Fitting a nanobody to a hydrophobic patch on a bacterial cytochrome c

The site on this bacterial class I cytochrome c is a mostly helical patch of leucine, methionine, valine and phenylalanine, with charged residues nearby. A nanobody has to cover the greasy surface closely without burying polar groups that have no partner. All structures and outcomes here are computer predictions, not measurements.

Target sequence: MKKHLLLILLLSLLGGQAFAEPKHGTAESWTPVRLHAALAAMPEGDVERGAQLHAALFCASCHGERGESLSRHWPALSGQRAPYTYKMMLDYRDGLRHEDARAEMMVVLARMMTEQDMADVAAFYAAQPLPGSAPLKKGHPVNDLVRRGDPQRLITPCASCHGVEGQGGRNETPSLAGQRPEYLVRTLKAFRDNTRHNDVHQGMAQFAWDLTDEEIRALADYYTR

Starting nanobody: QVQLVESGGGSAQPGGSLRLSCAVSGSSFSIGAAGWFRQAPGKQRELVARIMSIDDSINYADSVKGRFTISRDNGWNTVYLQSNSLKPEDSAVYYCNVFFYNSATGLPGLYWGQGTQVTVSS

In silico complex, binder last:
């Protein structure tokens, strides 16, 4: 009788946790028009309140005191472009980004945040220095892929959007410089496998589709050093 | 270990009131935020109200603004949802949700209660 009660209680607890929330297909995919409107509506961020939220929501436990992540598994957020961070928080909240268990933690957090809260943390991280700045890697195996792409595979040069040094592009195009290499590998694979599909018109998915695992690892090495 | 127990659900007439409570217990944790979510059959779970620990800032869903009030006691042992002027569309299972820091592990965590049913007669 006690063992059956314990088993039922354990299954109920596990079952309850496992069924917390539907996670897929709740929001429309981004179009350029919808994204432009959403970013134009982004509230003005308050850096000081963003810092307080970073502390109060325990973001530092995973992302570091200033968002400079000390773990190979959690992305660095310091110096990231505010429109990108804001878009990512909207994507988590709205079920467009949920590619693994780490993303699912961010989904629940984002659902507790207002758009003002999201803008504030985005402003806080954008005000921090970019994580580690490494010199350009001359002769790196993916140097041509980064700078010239691969027309035969229809791969646009990575630098056209992210910059040669990974400093990021306009608007919501993220910085890659000094990002954690395991995060970049995981993210590029998630775009290639379509488990991450929050990109506008599958822009990153199309470019990642024909990347080999070795190219993905080499791109991560290129941008994070 | 954090545990959440919701109470105060039940049946109400339109225009009536219910006070939902979420008892938060356990050791070695600090609350960062608490909220109430609800889920009607066939619908997604939606945020109803949340309160932040840093400044007690509060956000309400548009559908409940002016009718519902979230609050907490001084120690964050209980989070309340005072639900006034109830409507049939407020019928749902209401879930308490707590985002917290576990000082024993050094990691944040997120817990949901089991839920409490609110039914408003049409």
């Amino acid at each position: 009788m006690k063992k059956h009660l314990l088993l039922i209680l354990l299954l109920s607890l596990l079952g309850g946790q496992a069924f917390a929330e539907p996670k897929h297909g709740t929001a429309e995919s981004w179009t350029p028009v919808r994204l432009h409107a959403a970013l134009a509506a982004m509230p003005e961020g308050d850096v000081e309140r963003g810092a307080q939220l970073h502390a109060a929501l325990f973001c530092a436990s995973c992302h570091g005191e200033r968002g400079e992540s000390l773990s190979r598994h959690w992305p660095a957020l310091s110096g990231q472009r505010a429109p990108y961070t804001y878009k990512m928080m909207l994507d988590y909240r709205d079920g467009l980004r949920h590619e693994d268990a780490r993303a699912e933690m961010m989904v629940v957090l984002a659902r507790m945040m207002t758009e003002q809260d999201m803008a504030d943390v985005a402003a806080f991280y954008a005000a921090q220095p970019l994580p580690g700045s490494a010199p350009l890697k001359k002769g790196h195996p993916v140097n041509d892929l980064v700078r010239r792409g691969d027309p035969q595979r229809l791969i646009t040069p990575c630098a056209s959007c992210h910059g040669v040094e990974g400093q990021g592009g306009r608007n919501e195009t993220p910085s890659l410089a000094g990002q954690r290499p395991e995060y970049l590998v995981r993210t590029l694979k998630a775009f290639r496998d379509n488990t991450r599909h929050n990109d506008v018109h599958q822009g990153m998915a199309q470019f990642a589709w024909d990347l080999t695992d070795e190219e993905i690892r080499a791109l991560a090495d290129y941008y994070t050093r | 270990q954090v545990q959440l127990v919701e109470s105060g659900g039940g049946s109400a007439q339109p225009g009536g009131s219910l006070r939902l409570s979420c008892a938060v217990s356990g050791s070695s944790f600090s609350i960062g935020a608490a909220g109430w979510f609800r889920q009607a059959p066939g619908k997604q779970r939606e945020l109803v109200a949340r309160i932040m620990s840093i400044d007690d800032s509060i956000n309400y869903a548009d559908s409940v603004k002016g009718r519902f009030t979230i609050s907490r006691d001084n120690g964050w042992n209980t989070v309340y949802l005072q639900s006034n002027s109830l409507k049939p569309e407020d019928s749902a299972v209401y879930y308490c949700n707590v985002f917290f820091y576990n000082s024993a592990t050094g990691l944040p965590g997120l817990y949901w209660g089991q839920g409490t049913q609110v039914t408003v007669s049409s």

Numbering runs sequentially along each chain, not by an antibody scheme. At the start, the binder's CDR3 lies against target L57, F58, V108 and L109, while its CDR2 reaches target R49 and D117. Every mutation is in the binder, and each variant is compared with the template, the best design so far.

The first variant changes I to Y at position 31 and Y to I at position 101, and computed binding goes down. In the template, Y101 rests against target F58 and I31 grazes it. The variant has no reliable pose, so losing an aromatic partner for F58 is only a possible cause.

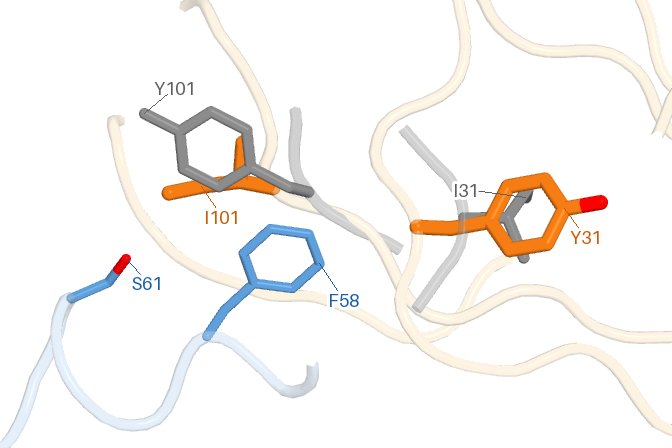
I to Y at 31 and Y to I at 101 near target F58 and S61, with old side chains gray, new ones orange and target residues blue. Here and below, any dashes link polar atoms that lie close in one sampled model; the text follows the consensus of the predictions, so the two can differ.

R to I at position 50, in CDR2, is predicted to be harmful. The arginine forms a salt bridge with target D117 and a hydrogen bond to the backbone of target M112. The new pose is uncertain, but an isoleucine side chain can supply neither interaction.

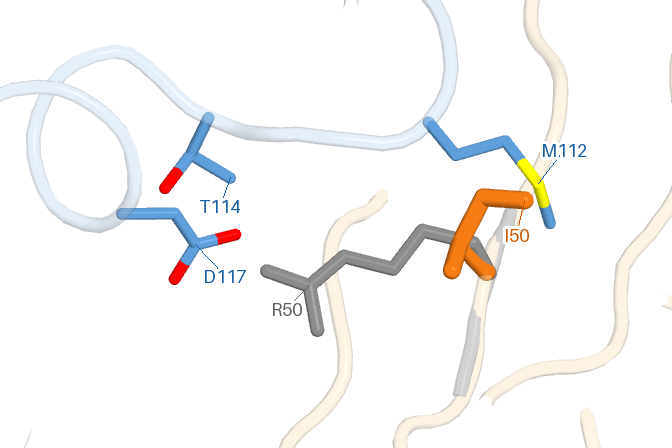
R to I at 50, overlaid on the template's pose, with target M112, T114 and D117.

With D to Q at position 55 and P to F at position 108, predicted affinity decreases. Binder D55 pairs with target R49, and P108 sits against target F58, S61 and C62. Either the lost charge or the bulkier ring could be responsible, and no dependable pose emerges to tell them apart.

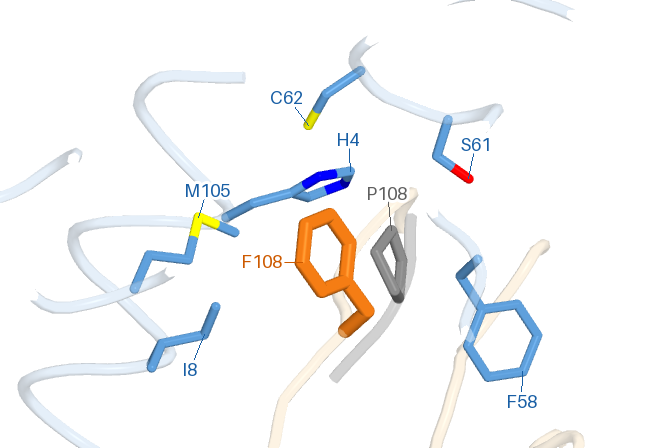
P to F at 108, with target residues including F58, S61 and C62.

S to G at position 53 scores below the template. This CDR2 serine only brushes target A56, and the variant cannot be placed with confidence, so contacts do not explain the drop. Glycine may loosen the loop.

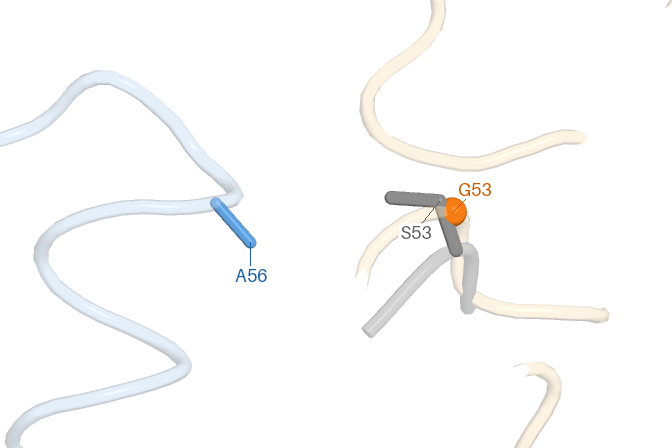
S to G at 53, beside target A56.

Next come S to V at position 30 and Y to E at position 101, and computed binding falls. Binder S30 lightly touches target F58, and Y101 leans on it. The pose is again unresolved, though a carboxylate is plausibly a poor neighbor for that nonpolar ring.

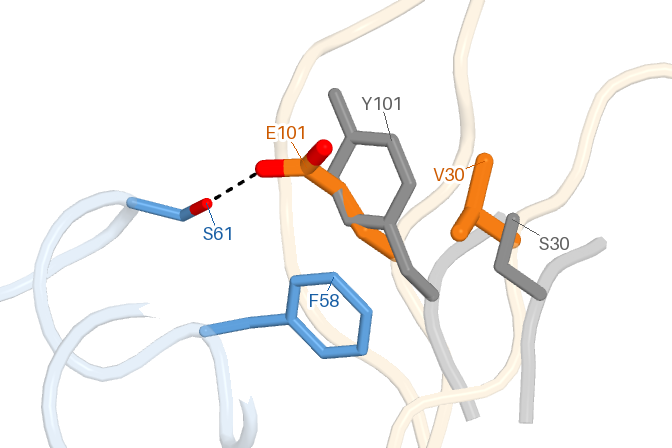
S to V at 30 and Y to E at 101, with target F58 and S61.

A to V at position 33 and L to F at position 107 raise predicted affinity sharply. In CDR1, alanine hardly reaches target L57 and M112, whereas valine packs against both. Position 107 has no stable target contact before or after. Filling a hydrophobic gap with valine is the likely explanation, although neither mutation is tested alone. Both enter the template.

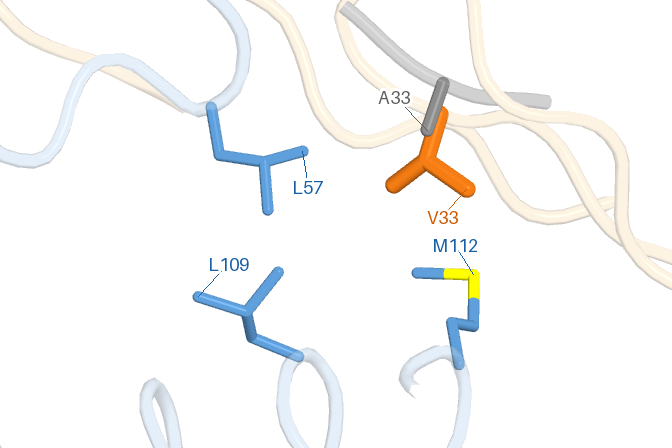
A to V at 33, among target L57, L109 and M112.

A variant with R to T at position 50 and Y to F at position 111 scores below this new template. Threonine keeps contact with target M112 but loses the backbone hydrogen bond and the salt bridge to target D117. Binder F111 finds target G16, where tyrosine had no steady partner, but that apparently does not compensate.

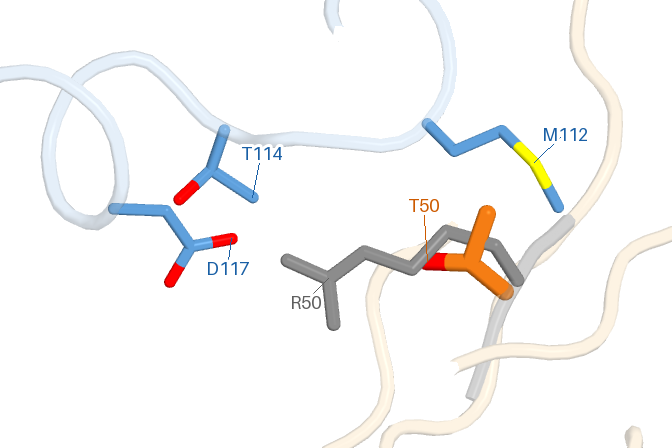
R to T at 50, with target M112, T114 and D117.

For F to W at position 99 with G to S at position 109, computed binding goes up. In the template, F99 contacts target F58, M105 and L109. Tryptophan keeps F58 and L109, adds target L57 and V108, and hydrogen bonds to the L57 backbone. A broad ring with an NH donor seems well suited to this spot, while position 109 makes no lasting contact either way. The pose also shifts: binder F107 meets target C62, binder Y111 meets target Q17, and binder W112 leaves target V108. The gain may therefore have several sources, and both mutations are carried forward.

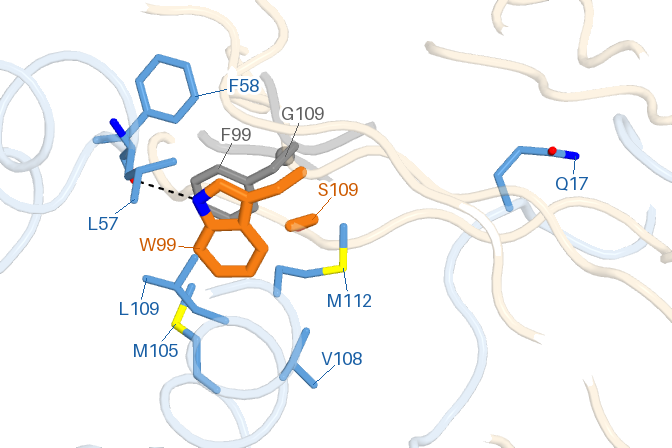
F to W at 99 and G to S at 109, with target residues including L57, F58, V108 and L109.

T to R at position 105 is predicted to be harmless, scoring about level with the template. Neither side chain engages the target steadily, and the new contacts of binder F107 and Y111 disappear at no evident cost. The template stays as it is.

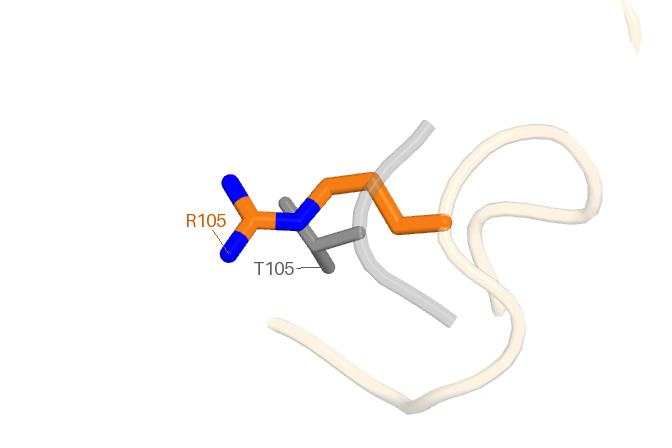
T to R at 105, with no target residue close enough to draw.

With L to S at position 110, predicted affinity increases. Leucine packs against target V108, while serine scarcely touches it. Binder R45 also loses target P22, and binder Y111 loses target Q17. These losses do not explain the gain, though a smaller residue might ease crowding in CDR3. S110 joins the template.

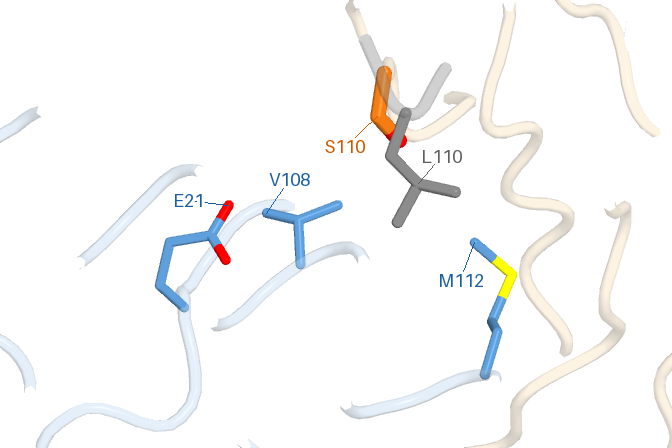
L to S at 110, with target E21, V108 and M112.

Combining Y to L at position 101 with T to R at position 105 sends computed binding far down, and no trustworthy pose remains. Because R105 was neutral on the previous template, suspicion falls on replacing the tyrosine that lies against target F58.

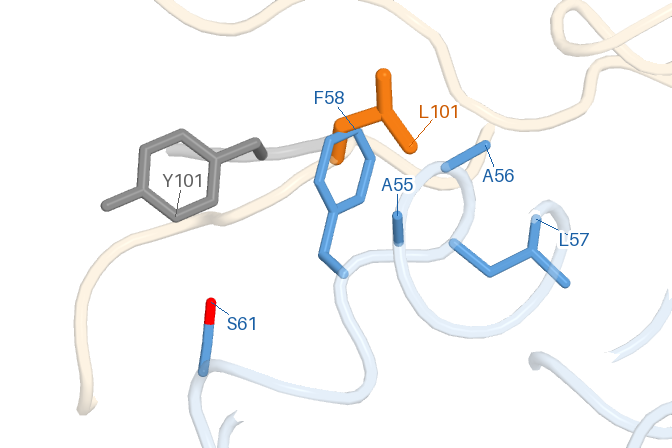
Y to L at 101, overlaid on the template's pose, with target residues including L57, F58 and S61.

G to R at position 32 with Y to I at position 101 is predicted to be harmful. Where glycine only skims the surface, arginine hydrogen bonds to the backbone of target A56 and contacts target F58. I101 still touches F58, and the backbone of binder G106 bonds to target S61. However, binder S30 loses F58, and binder V33 and M52 lose target L57, suggesting that the new bonds come at the expense of hydrophobic packing.

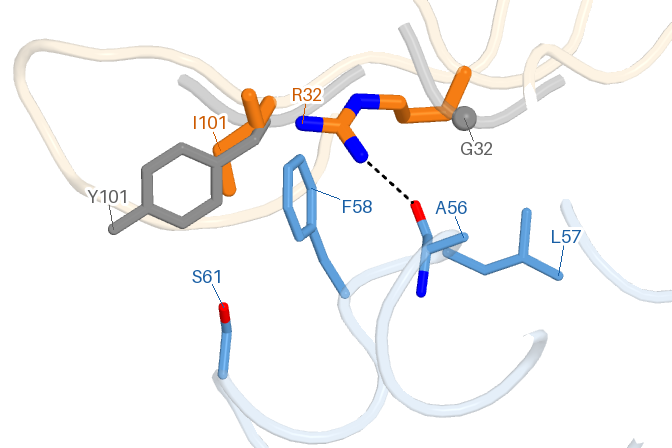
G to R at 32 and Y to I at 101, with target A56, L57, F58 and S61.

D to L at position 55 with F to W at position 107 leaves predicted affinity essentially unchanged. Leucine gives up the salt bridge to target R49 and just grazes target Q52, while W107 keeps target C62 and adds target W74. Binder L47 and P108 pick up target M112 and C62 respectively, and binder W99 loses target F58. Gains and losses may cancel, or the salt bridge may matter little. Neither mutation is kept.

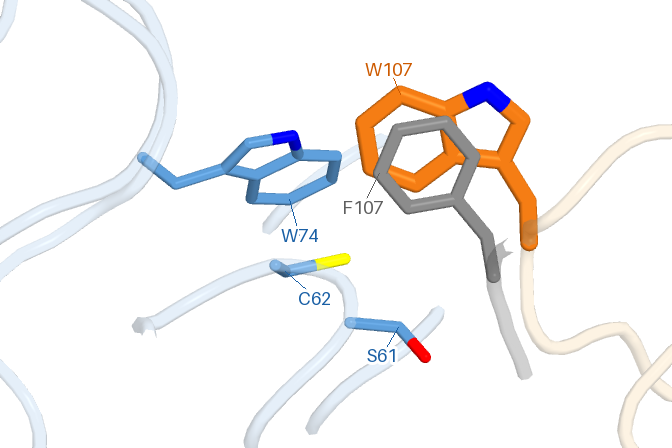
F to W at 107, with target S61, C62 and W74.

G to Y at position 35 scores far below the template. Glycine barely meets target M112, whereas tyrosine presses on it and hydrogen bonds to its backbone. The pose shifts, and although binder W99 gains M112, binder F37, R45 and N59 lose their contacts with target M112, R111 and T114 respectively. The ring probably needs more room than this position offers.

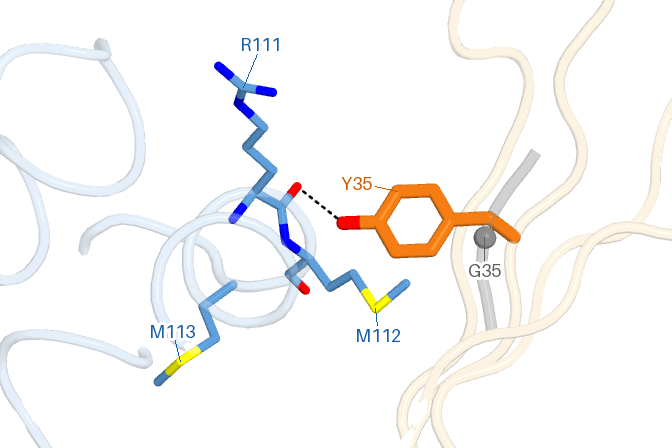
G to Y at 35, with target R111, M112 and M113.

With R to Y at position 50 and Y to R at position 101, computed binding goes down. Y50 contacts target M112 and M113 and bonds to the backbone of target T114, but the salt bridge to target D117 is gone. R101 still lies on target F58, binder G106 bonds to target S61, and binder M52 trades target L57 for M113. The lost charge pair, the lost ring at 101, or both could account for the drop.

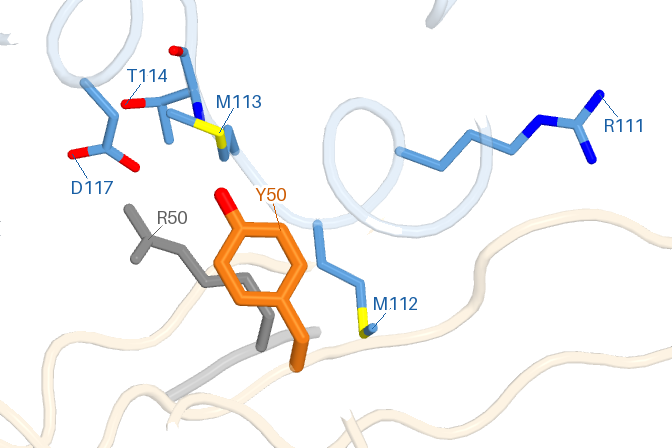
R to Y at 50, with target residues including M112, T114 and D117.

The best design overall is the template carrying V33, W99, F107, S109 and S110. Its predicted affinity is far above the starting nanobody's, and its interface is modelled with confidence.

Final nanobody: QVQLVESGGGSAQPGGSLRLSCAVSGSSFSIGVAGWFRQAPGKQRELVARIMSIDDSINYADSVKGRFTISRDNGWNTVYLQSNSLKPEDSAVYYCNVWFYNSATGFPSSYWGQGTQVTVSS

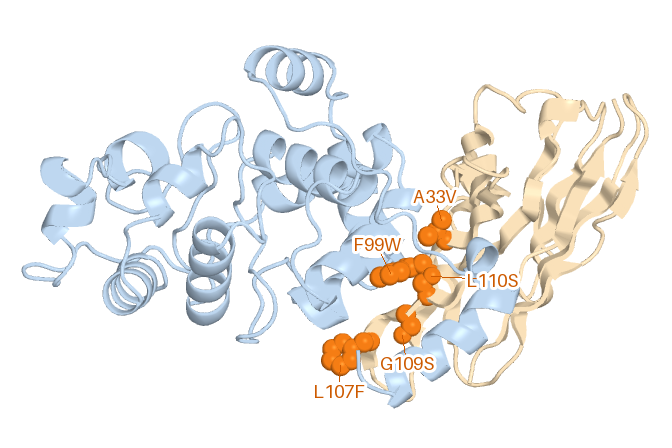
The final complex, with the target pale blue, the binder pale orange and side chains that differ from the start as orange spheres.

For this target, the predictions favor close hydrophobic coverage of its L57, F58, L109 and M112. On the binder, that means a modest branched side chain at 33 and tryptophan at 99, although each arrived with a second mutation. They also favor keeping arginine at 50 opposite target D117 and tyrosine at 101 against target F58. Every variant replacing either scores lower, though position 101 is never changed alone. Serine is preferred to leucine at 110, and the case for aspartate at 55 is less clear. Avoid glycine at 53 and bulk at 35, and be wary of it at 32, because an added hydrogen bond does not appear to repay the loss of existing packing.